Fitting an antibody to a HigA family antidote protein

The starting design was an antibody Fv modelled against an addiction module antidote protein of the HigA family, from Pantoea. These structures and binding effects are all computed, and only experiments could confirm them.

Target: MTQILTPHPGDEIKRLLKLLNVTQGRLAHDIGESPVLVDRLIKRKTALTAAVAIKIAKAISTTPEALLEMQARHDISRAKRKEDAENVPIYPLPDSLPLDRSD

Starting design: VH: QVQLVQSGAEVKKPGASVKVSCRASGYTVDKYAFSWVRQAPGQGLEWMGWIYEKEDVADYSQKLQGRVTMTTDTSTNTVYMELRTLQSDDTAVYYCARDNFYFLSDDEDDDDEVWGQGTTVTVSS VL: DVVMTQSPLSLPVTLGQPASISCRSSQSRNKKLLLLAINWFQQGPGQSPRRLIYKGSIRASGVPDRFSGSGSGTDFTLKISRVEAEDVGVYYCMQSLFIAPTFGGGTKVEIK

The two are predicted to dock like this:
């Protein structure tokens, strides 16, 4: 059974462009990026970088932090389809805090 | 006729899990976005998350992240919501709806919005 | 999370009279867009919710024209020009501009 992905920042970009009634071609032009880059972002084919996030976020009235958080969550969801941490140990908590805490 | 029919009421103990089903008729679940919304007794509506099988995407409210999973089964035309590690404040009526509550569609036909009848989940010790 | 604050919490209305419900967003960022992401829902007694208004002012299919939505900035209003008996229920505003849609606390409309 395939794990479901969380949204890519391209999904949010597409949504906000629709609300603003702005084409992806116009966005690409106004932020100084290629139409191919914007199309790949909207199609979830490329990762959003911080530099591009700053420009896109300004244009569509959101924050680069919000878009990059989506990118990070999406990347983790994608990685979980392939990566298995089953054999990675959880380090135990120590038995007690160090007793030398006079200060 | 488009309908969403949910599974029956559930009574659970703290720490258990519940899986509520939402069966669609009149259309297929893999072509639409579905949301889950809950309503605690005497309280307002709380969005839980959505799933969109067509794009292989789901997202959950930050409050419920890690405890909730939404899935579809196209062979039975059913959407599922599973909530794990139940606590007493998870007692609510759980609704499924065909709508992710975003403006996803350019379509002019908003009568596509459909809600299930609700499923009461009671969490008590 | 964005808090949507509704007023009044309870609204007794005489049949045939107008009703007005207010909703305010705690978030003022992007307020130019916010109206386009405001929805209003109605929940009758014992019933599931249904959408009345989307994009701030557009009536959903099958919603009578006595319902209207408006707003600007962070303040939004649902109006019922002439309340009918079938309008009894709880009304919720909802914002969907910011990720994690949030509902207002609700306004109970009842006939006095």
């Amino acid at each position: 059974m395939t794990q479901i992905l969380t949204p890519h920042p391209g999904d949010e970009i597409k949504r906000l462009l629709k609300l603003l009634n702005v084409t992806q071609g116009r966005l690409a032009h106004d932020i100084g990026e290629s139409p191919v880059l914007v199309d790949r972002l909207i199609k979830r084919k490329t990762a959003l970088t911080a530099a591009v996030a700053i420009k896109i976020a300004k244009a569509i009235s959101t924050t680069p932090e919000a878009l990059l958080e989506m990118q990070a969550r999406h990347d983790i969801s994608r990685a979980k389809r392939k990566e298995d941490a089953e054999n990675v140990p959880i380090y135990p908590l120590p038995d007690s805090l160090p007793l030398d805490r006079s200060d | 006729q488009v309908q969403l029919v949910q599974s029956g009421a559930e009574v659970k103990k703290p720490g258990a899990s519940v899986k509520v089903s939402c069966r669609a008729s009149g259309y297929t679940v893999d072509k639409y976005a579905f949301s889950w919304v809950r309503q605690a007794p005497g309280q307002g509506l709380e969005w839980m998350g959505w799933i969109y099988e067509k794009e292989d995407v789901a997202d959950y409210s930050q409050k419920l992240q890690g405890r909730v999973t939404m899935t579809t089964d196209t062979s039975t035309n059913t959407v599922y919501m599973e909530l794990r590690t139940l606590q007493s404040d998870d007692t609510a009526v759980y609704y499924c709806a065909r709508d992710n509550f975003y403006f996803l569609s350019d379509d002019e036909d908003d009568d596509d919005e459909v809600w299930g009848q609700g499923t009461t989940v009671t969490v008590s010790s | 999370d964005v808090v949507m604050t509704q007023s009044p919490l309870s609204l007794p209305v005489t049949l045939g009279q107008p009703a007005s419900i207010s909703c305010r967003s705690s978030q003022s960022r992007n307020k130019k867009l916010l109206l386009l992401a405001i929805n209003w829902f109605q929940q009758g007694p014992g019933q599931s919710p249904r959408r009345l208004i989307y994009k701030g002012s557009i009536r959903a299919s099958g919603v009578p024209d006595r319902f209207s939505g408006s707003g600007s900035g962070t303040d939004f209003t649902l109006k019922i020009s002439r309340v009918e008996a079938e309008d009894v229920g709880v009304y919720y505003c909802m914002q969907s501009l910011f990720i994690a849609p949030t509902f207002g606390g609700g306004t109970k409309v009842e006939i006095k």

Numbering runs sequentially along each chain, and residues not labelled heavy or light are the target's. Heavy CDR-H2 lay along the target's N-terminal loop, from Ile4 to Pro7, and made salt bridges to Arg73 and Arg81. CDR-H3 and CDR-L3 met the helix carrying Arg15 and Lys18, while CDR-L1 covered Leu19, Leu20 and the loop around Ser61.

Trial 1, heavy S105G, left predicted binding essentially unchanged. The serine had only grazed Lys18, and the glycine hydrogen-bonded to it through the backbone. The side chain seemed to matter little, and the starting design remained the running best.

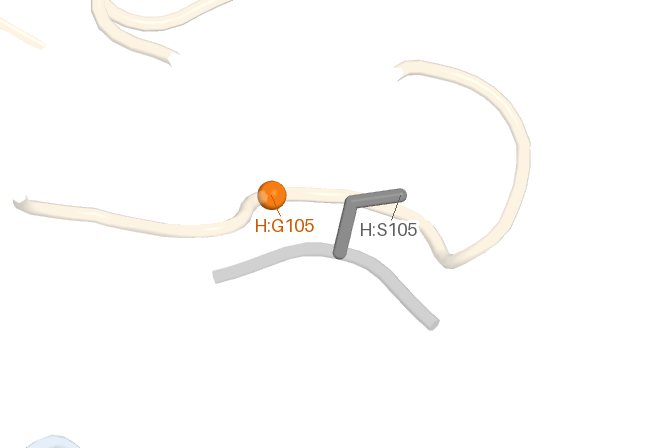
Heavy S105G, with the old binder laid onto the new pose and no target residue near enough to draw; close-ups show old side chains in gray, new ones in orange and target residues in blue. Only one of the repeated predictions is pictured each time, with dashes for its possible hydrogen bonds; the text goes by what most predictions agree on, which may be fewer bonds.

In trial 2, heavy V57I performed about the same in silico and was not kept. Valine had rested against Pro7, whereas the slightly longer isoleucine leaned on Leu5, apparently trading one hydrophobic contact for another.

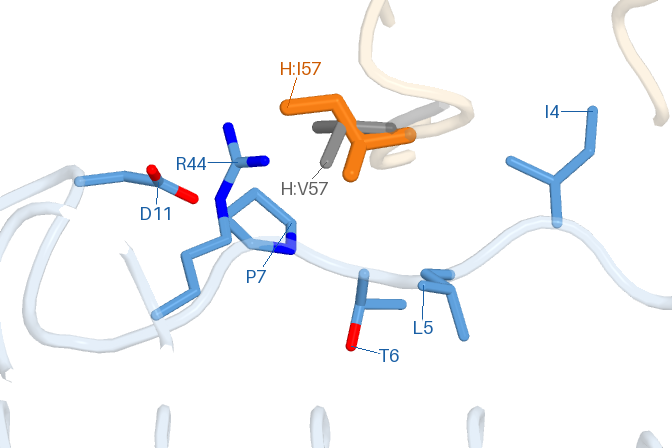
Heavy V57I beside target Leu5, Thr6 and Pro7.

Trial 3 combined heavy I51A+V57I+A58V, and predicted affinity was far lower, with no reliable placement of the antibody. Heavy Ile51 and Ala58 had both touched Ile4, and heavy Ala58 had paired backbones with Leu5. Since V57I alone was tolerated, lost packing at heavy 51 or crowding at heavy 58 may have been responsible.

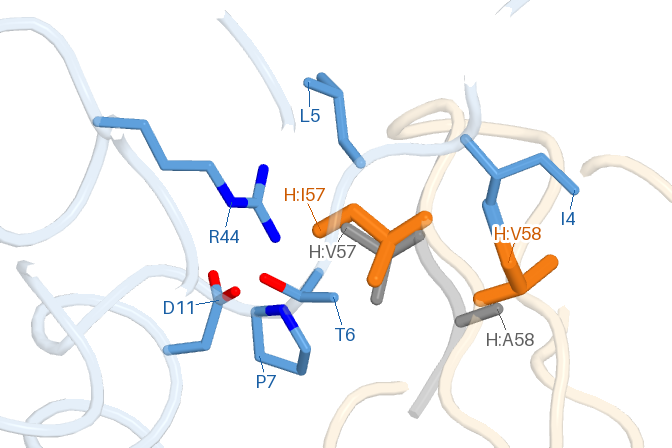
Heavy V57I+A58V near target Ile4, Leu5 and Pro7.

With light S96G+F98G in trial 4, predicted binding was improved, making this the running best. Light 96 kept its backbone hydrogen bond to Arg15, and light Gly98 added another where the phenylalanine had made no lasting contact. Glycine's flexibility may have helped the backbone approach the arginine, though neither mutation was tested alone. Heavy Val57 also gained Leu5 and Arg44, while heavy Asp56 lost its salt bridge to Arg81.

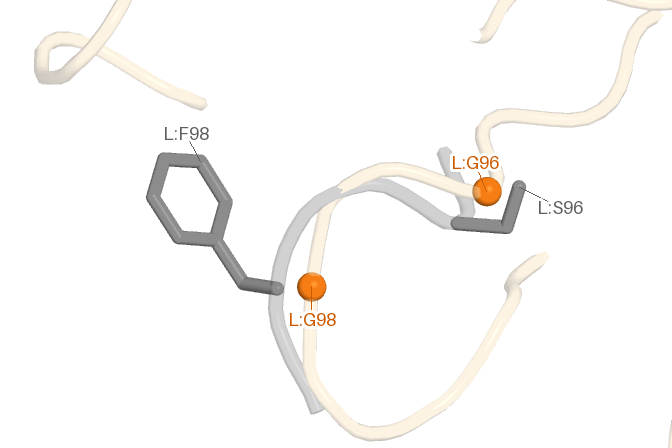
Light S96G+F98G, with no target residue close enough to draw.

Light I99F, trial 5, underperformed the running best in silico. Isoleucine had only brushed Glu12 and Met70, while the larger ring pressed against both and against Pro7. The extra contact does not explain the decline.

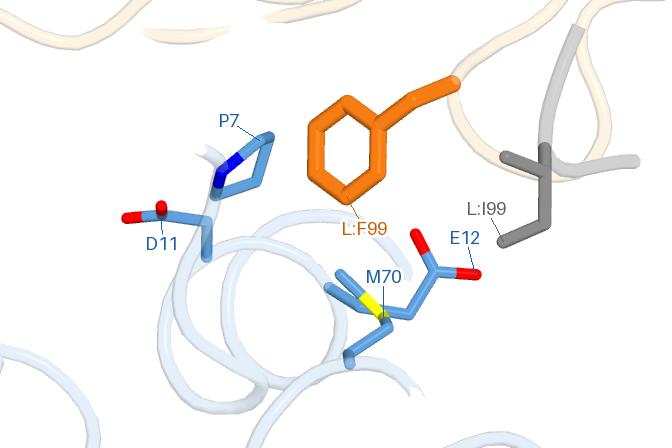
Light I99F among target Pro7, Asp11, Glu12 and Met70.

Trial 6 paired heavy S105G with light G96E, and predicted binding was sharply reduced. The two positions had made backbone hydrogen bonds to Lys18 and Arg15 respectively, but the variant had no dependable binding mode. S105G had been harmless in the starting design, which casts suspicion on the bulky, charged glutamate without isolating it.

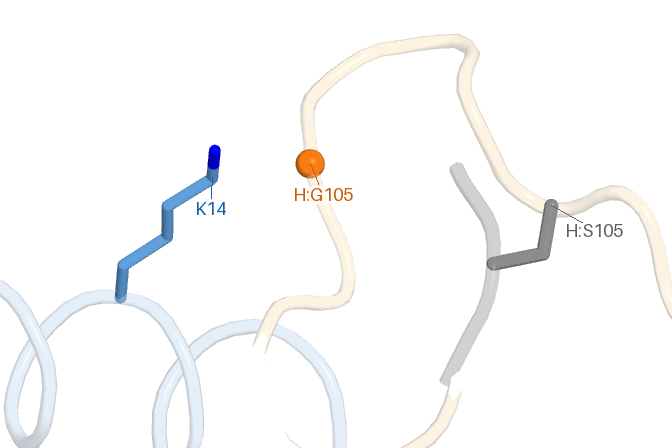
Heavy S105G near target Lys14, with the variant laid onto the earlier design's pose.

For trial 7, heavy L104N plus light A37L+I99F, predicted affinity was lower. Heavy Leu104 had lain against Lys18 and Leu19, and the polar asparagine held neither. Light Leu37 only skimmed Arg15, Leu16 and Leu19, while light Phe99 met Pro7 and Met70. The antibody shifted, and light Leu97 lost its backbone bond to Arg15. Giving up hydrophobic contact at heavy 104 plausibly contributed.

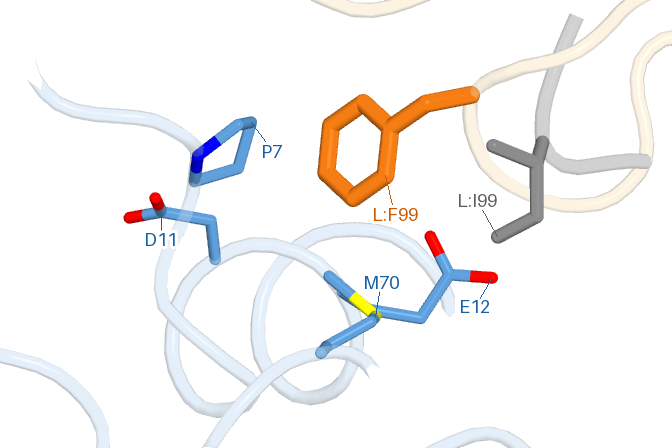
Light I99F with target Pro7, Glu12 and Met70.

Heavy V57H underperformed badly in silico in trial 8, yielding no trustworthy pose. Valine had nestled among Leu5, Pro7 and Arg44. Given that isoleucine had been tolerated, this spot probably suits a branched aliphatic side chain better than a polar ring.

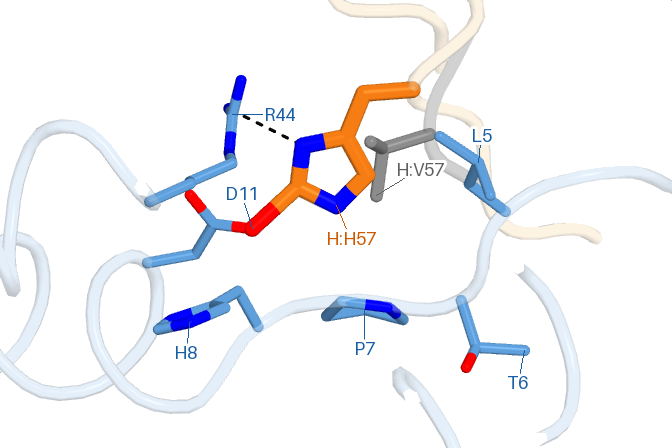
Heavy V57H near target Leu5, Pro7 and Arg44.

Trial 9, heavy V57I plus light A37L+I99F, outperformed the running best in silico and replaced it. Heavy Ile57 kept only Leu5, light Leu37 settled against Leu19, which alanine had scarcely reached, and light Phe99 covered Pro7 and Met70. The pose shifted, giving heavy Glu55 a backbone bond to Arg44 and restoring the Arg81 salt bridge, though heavy Tyr102 and Phe103 left Arg15. Neither V57I nor I99F had helped alone, so the gain may reflect light Leu37 or a joint fit in the new pose.

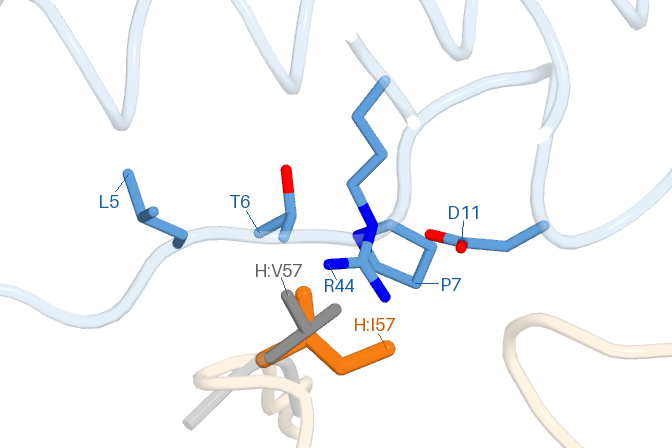
Heavy V57I alongside target Leu5, Pro7 and Arg44.

Predicted affinity was lower with heavy D59S in trial 10. The aspartate had formed a salt bridge with Arg73, whereas the short, neutral serine just grazed Pro7. Heavy Tyr60 also lost Ile4, and light Asn30 lost Thr62. The missing charge pair is the simplest explanation.

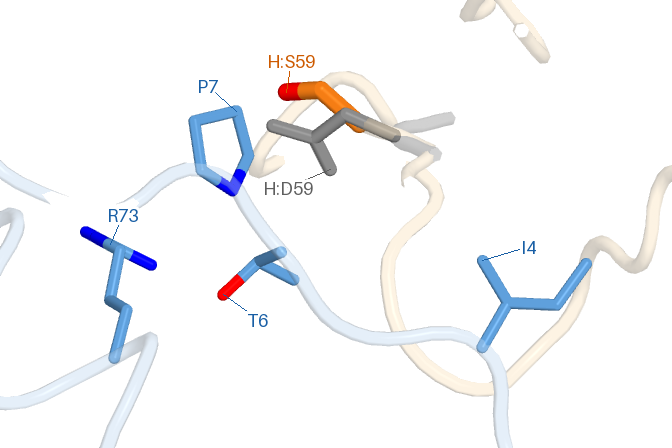
Heavy D59S near target Pro7 and Arg73.

In trial 11, light L97T+F99P reduced predicted binding. Light Leu97 had been only loosely in touch with Glu12 and Arg15, but light Phe99 had sat against Pro7 and Met70. Neither replacement held on to the target. Removing the ring seems the likelier cost, although the mutations came together.

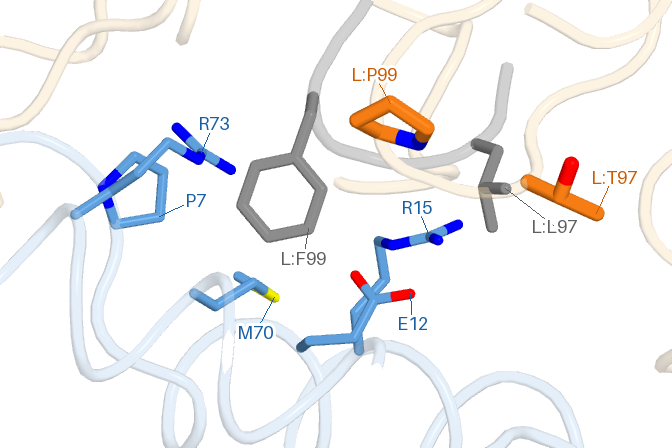
Light L97T+F99P with target Pro7, Glu12, Arg15 and Met70.

Light L33M, trial 12, made no real difference to predicted affinity and was not carried forward. Methionine kept the leucine's contacts with Leu16 and Leu20 and extended to Ile60 and Ser61. Either hydrophobic side chain appeared adequate for this patch.

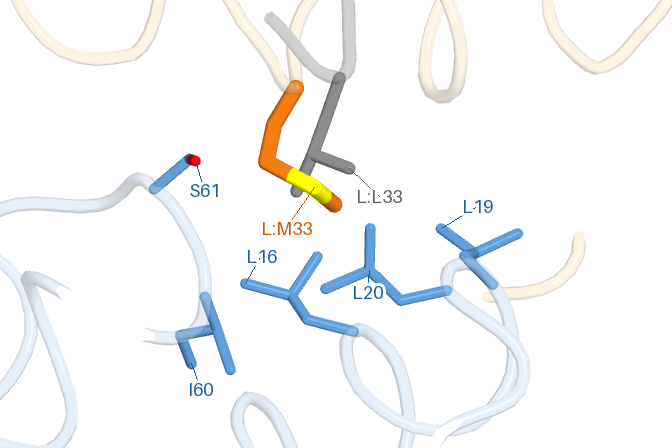
Light L33M against target Leu16, Leu20, Ile60 and Ser61.

Trial 13 introduced light K32G+G96D, which underperformed in silico. Light 32 lost its faint contact with Ser61. Light Asp96 bonded to Arg15, which the glycine now only brushed, but did so through its backbone, without a salt bridge. Heavy Asp106 gained a salt bridge to Lys14, and heavy Leu104 lost Lys18. These mixed changes offer no clear cause.

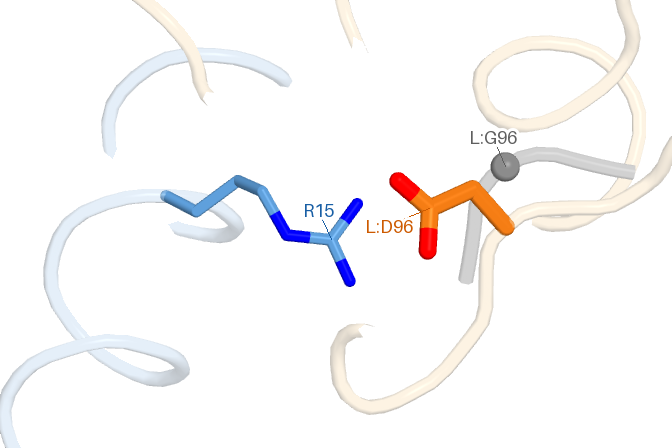
Light G96D beside target Arg15.

Predicted affinity was higher for heavy N100I in trial 14, and it became the running best. Neither asparagine nor isoleucine made a sustained contact with the target. However, heavy Tyr102 came to lie against Arg15, Lys18 and Leu19, taking over the latter two from heavy Leu104. The isoleucine probably acted indirectly, by reshaping CDR-H3.

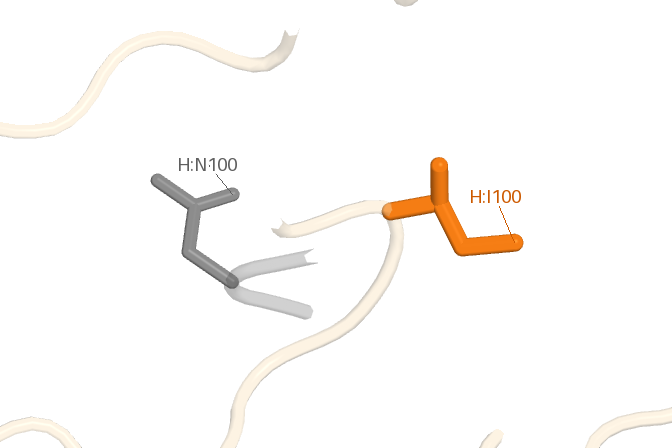
Heavy N100I, with the old binder laid onto the new pose and no target residue within drawing range.

With light F99V in trial 15, predicted binding was reduced. The phenylalanine had by now spanned Pro7, Asp11, Glu12, Arg15 and Met70, while valine reached only Pro7. Heavy Tyr102 also lost a backbone bond to Arg15. In this pose the site appeared to need the larger side chain, even though that ring had been unfavorable in trial 5.

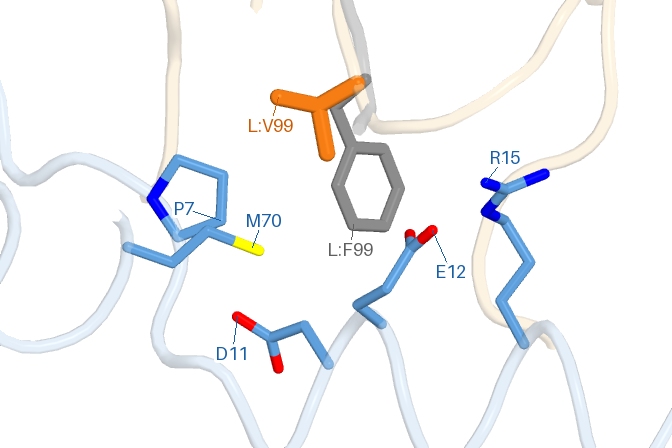
Light F99V facing target Pro7, Asp11, Glu12, Arg15 and Met70.

The best design overall came from trial 14 and carried heavy V57I+N100I and light A37L+S96G+F98G+I99F. It far outperformed the starting design in silico, although its modelled interface was only moderately certain.

Final design: VH: QVQLVQSGAEVKKPGASVKVSCRASGYTVDKYAFSWVRQAPGQGLEWMGWIYEKEDIADYSQKLQGRVTMTTDTSTNTVYMELRTLQSDDTAVYYCARDIFYFLSDDEDDDDEVWGQGTTVTVSS VL: DVVMTQSPLSLPVTLGQPASISCRSSQSRNKKLLLLLINWFQQGPGQSPRRLIYKGSIRASGVPDRFSGSGSGTDFTLKISRVEAEDVGVYYCMQGLGFAPTFGGGTKVEIK

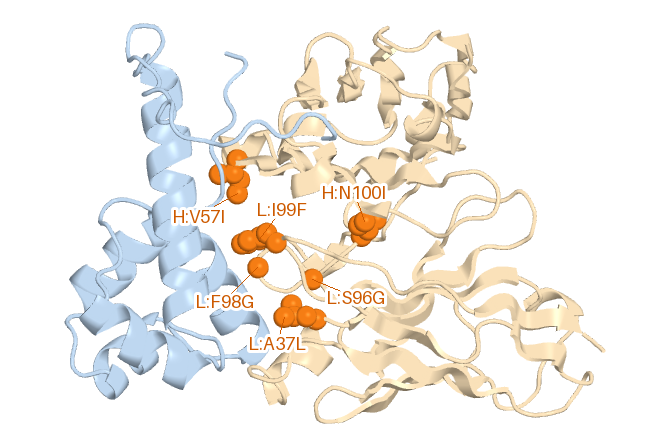
The whole final complex, with the target in pale blue, the binder in pale orange and side chains that differ from the start as orange spheres.

For this target, the predictions favor a CDR-H2 that follows the N-terminal loop, with heavy Trp50 on Pro7, heavy Ala58 pairing backbones with Leu5, and valine or isoleucine at heavy 57. Acidic residues complement the surrounding positive charges: heavy Asp59 with Arg73 has the most direct support, joined by heavy Glu55 with Arg44, heavy Asp56 with Arg81 and heavy Asp106 with Lys14.

Along the helix, the models favor heavy Tyr102 across Arg15, Lys18 and Leu19, apparently helped by heavy Ile100, and hydrophobic side chains at light 33, 36 and 37 over Leu16, Leu19 and Leu20. In CDR-L3 they favor glycines at light 96 and 98, whose backbones bond to Arg15 and Glu12, and phenylalanine at light 99, though only with the accompanying mutations. They argue against histidine at heavy 57, removing the charge at heavy 59 and shrinking light 99 once the ring is seated. Acids at light 96, asparagine at heavy 104 and the heavy I51A+A58V pair also look risky, though each was seen only alongside other mutations.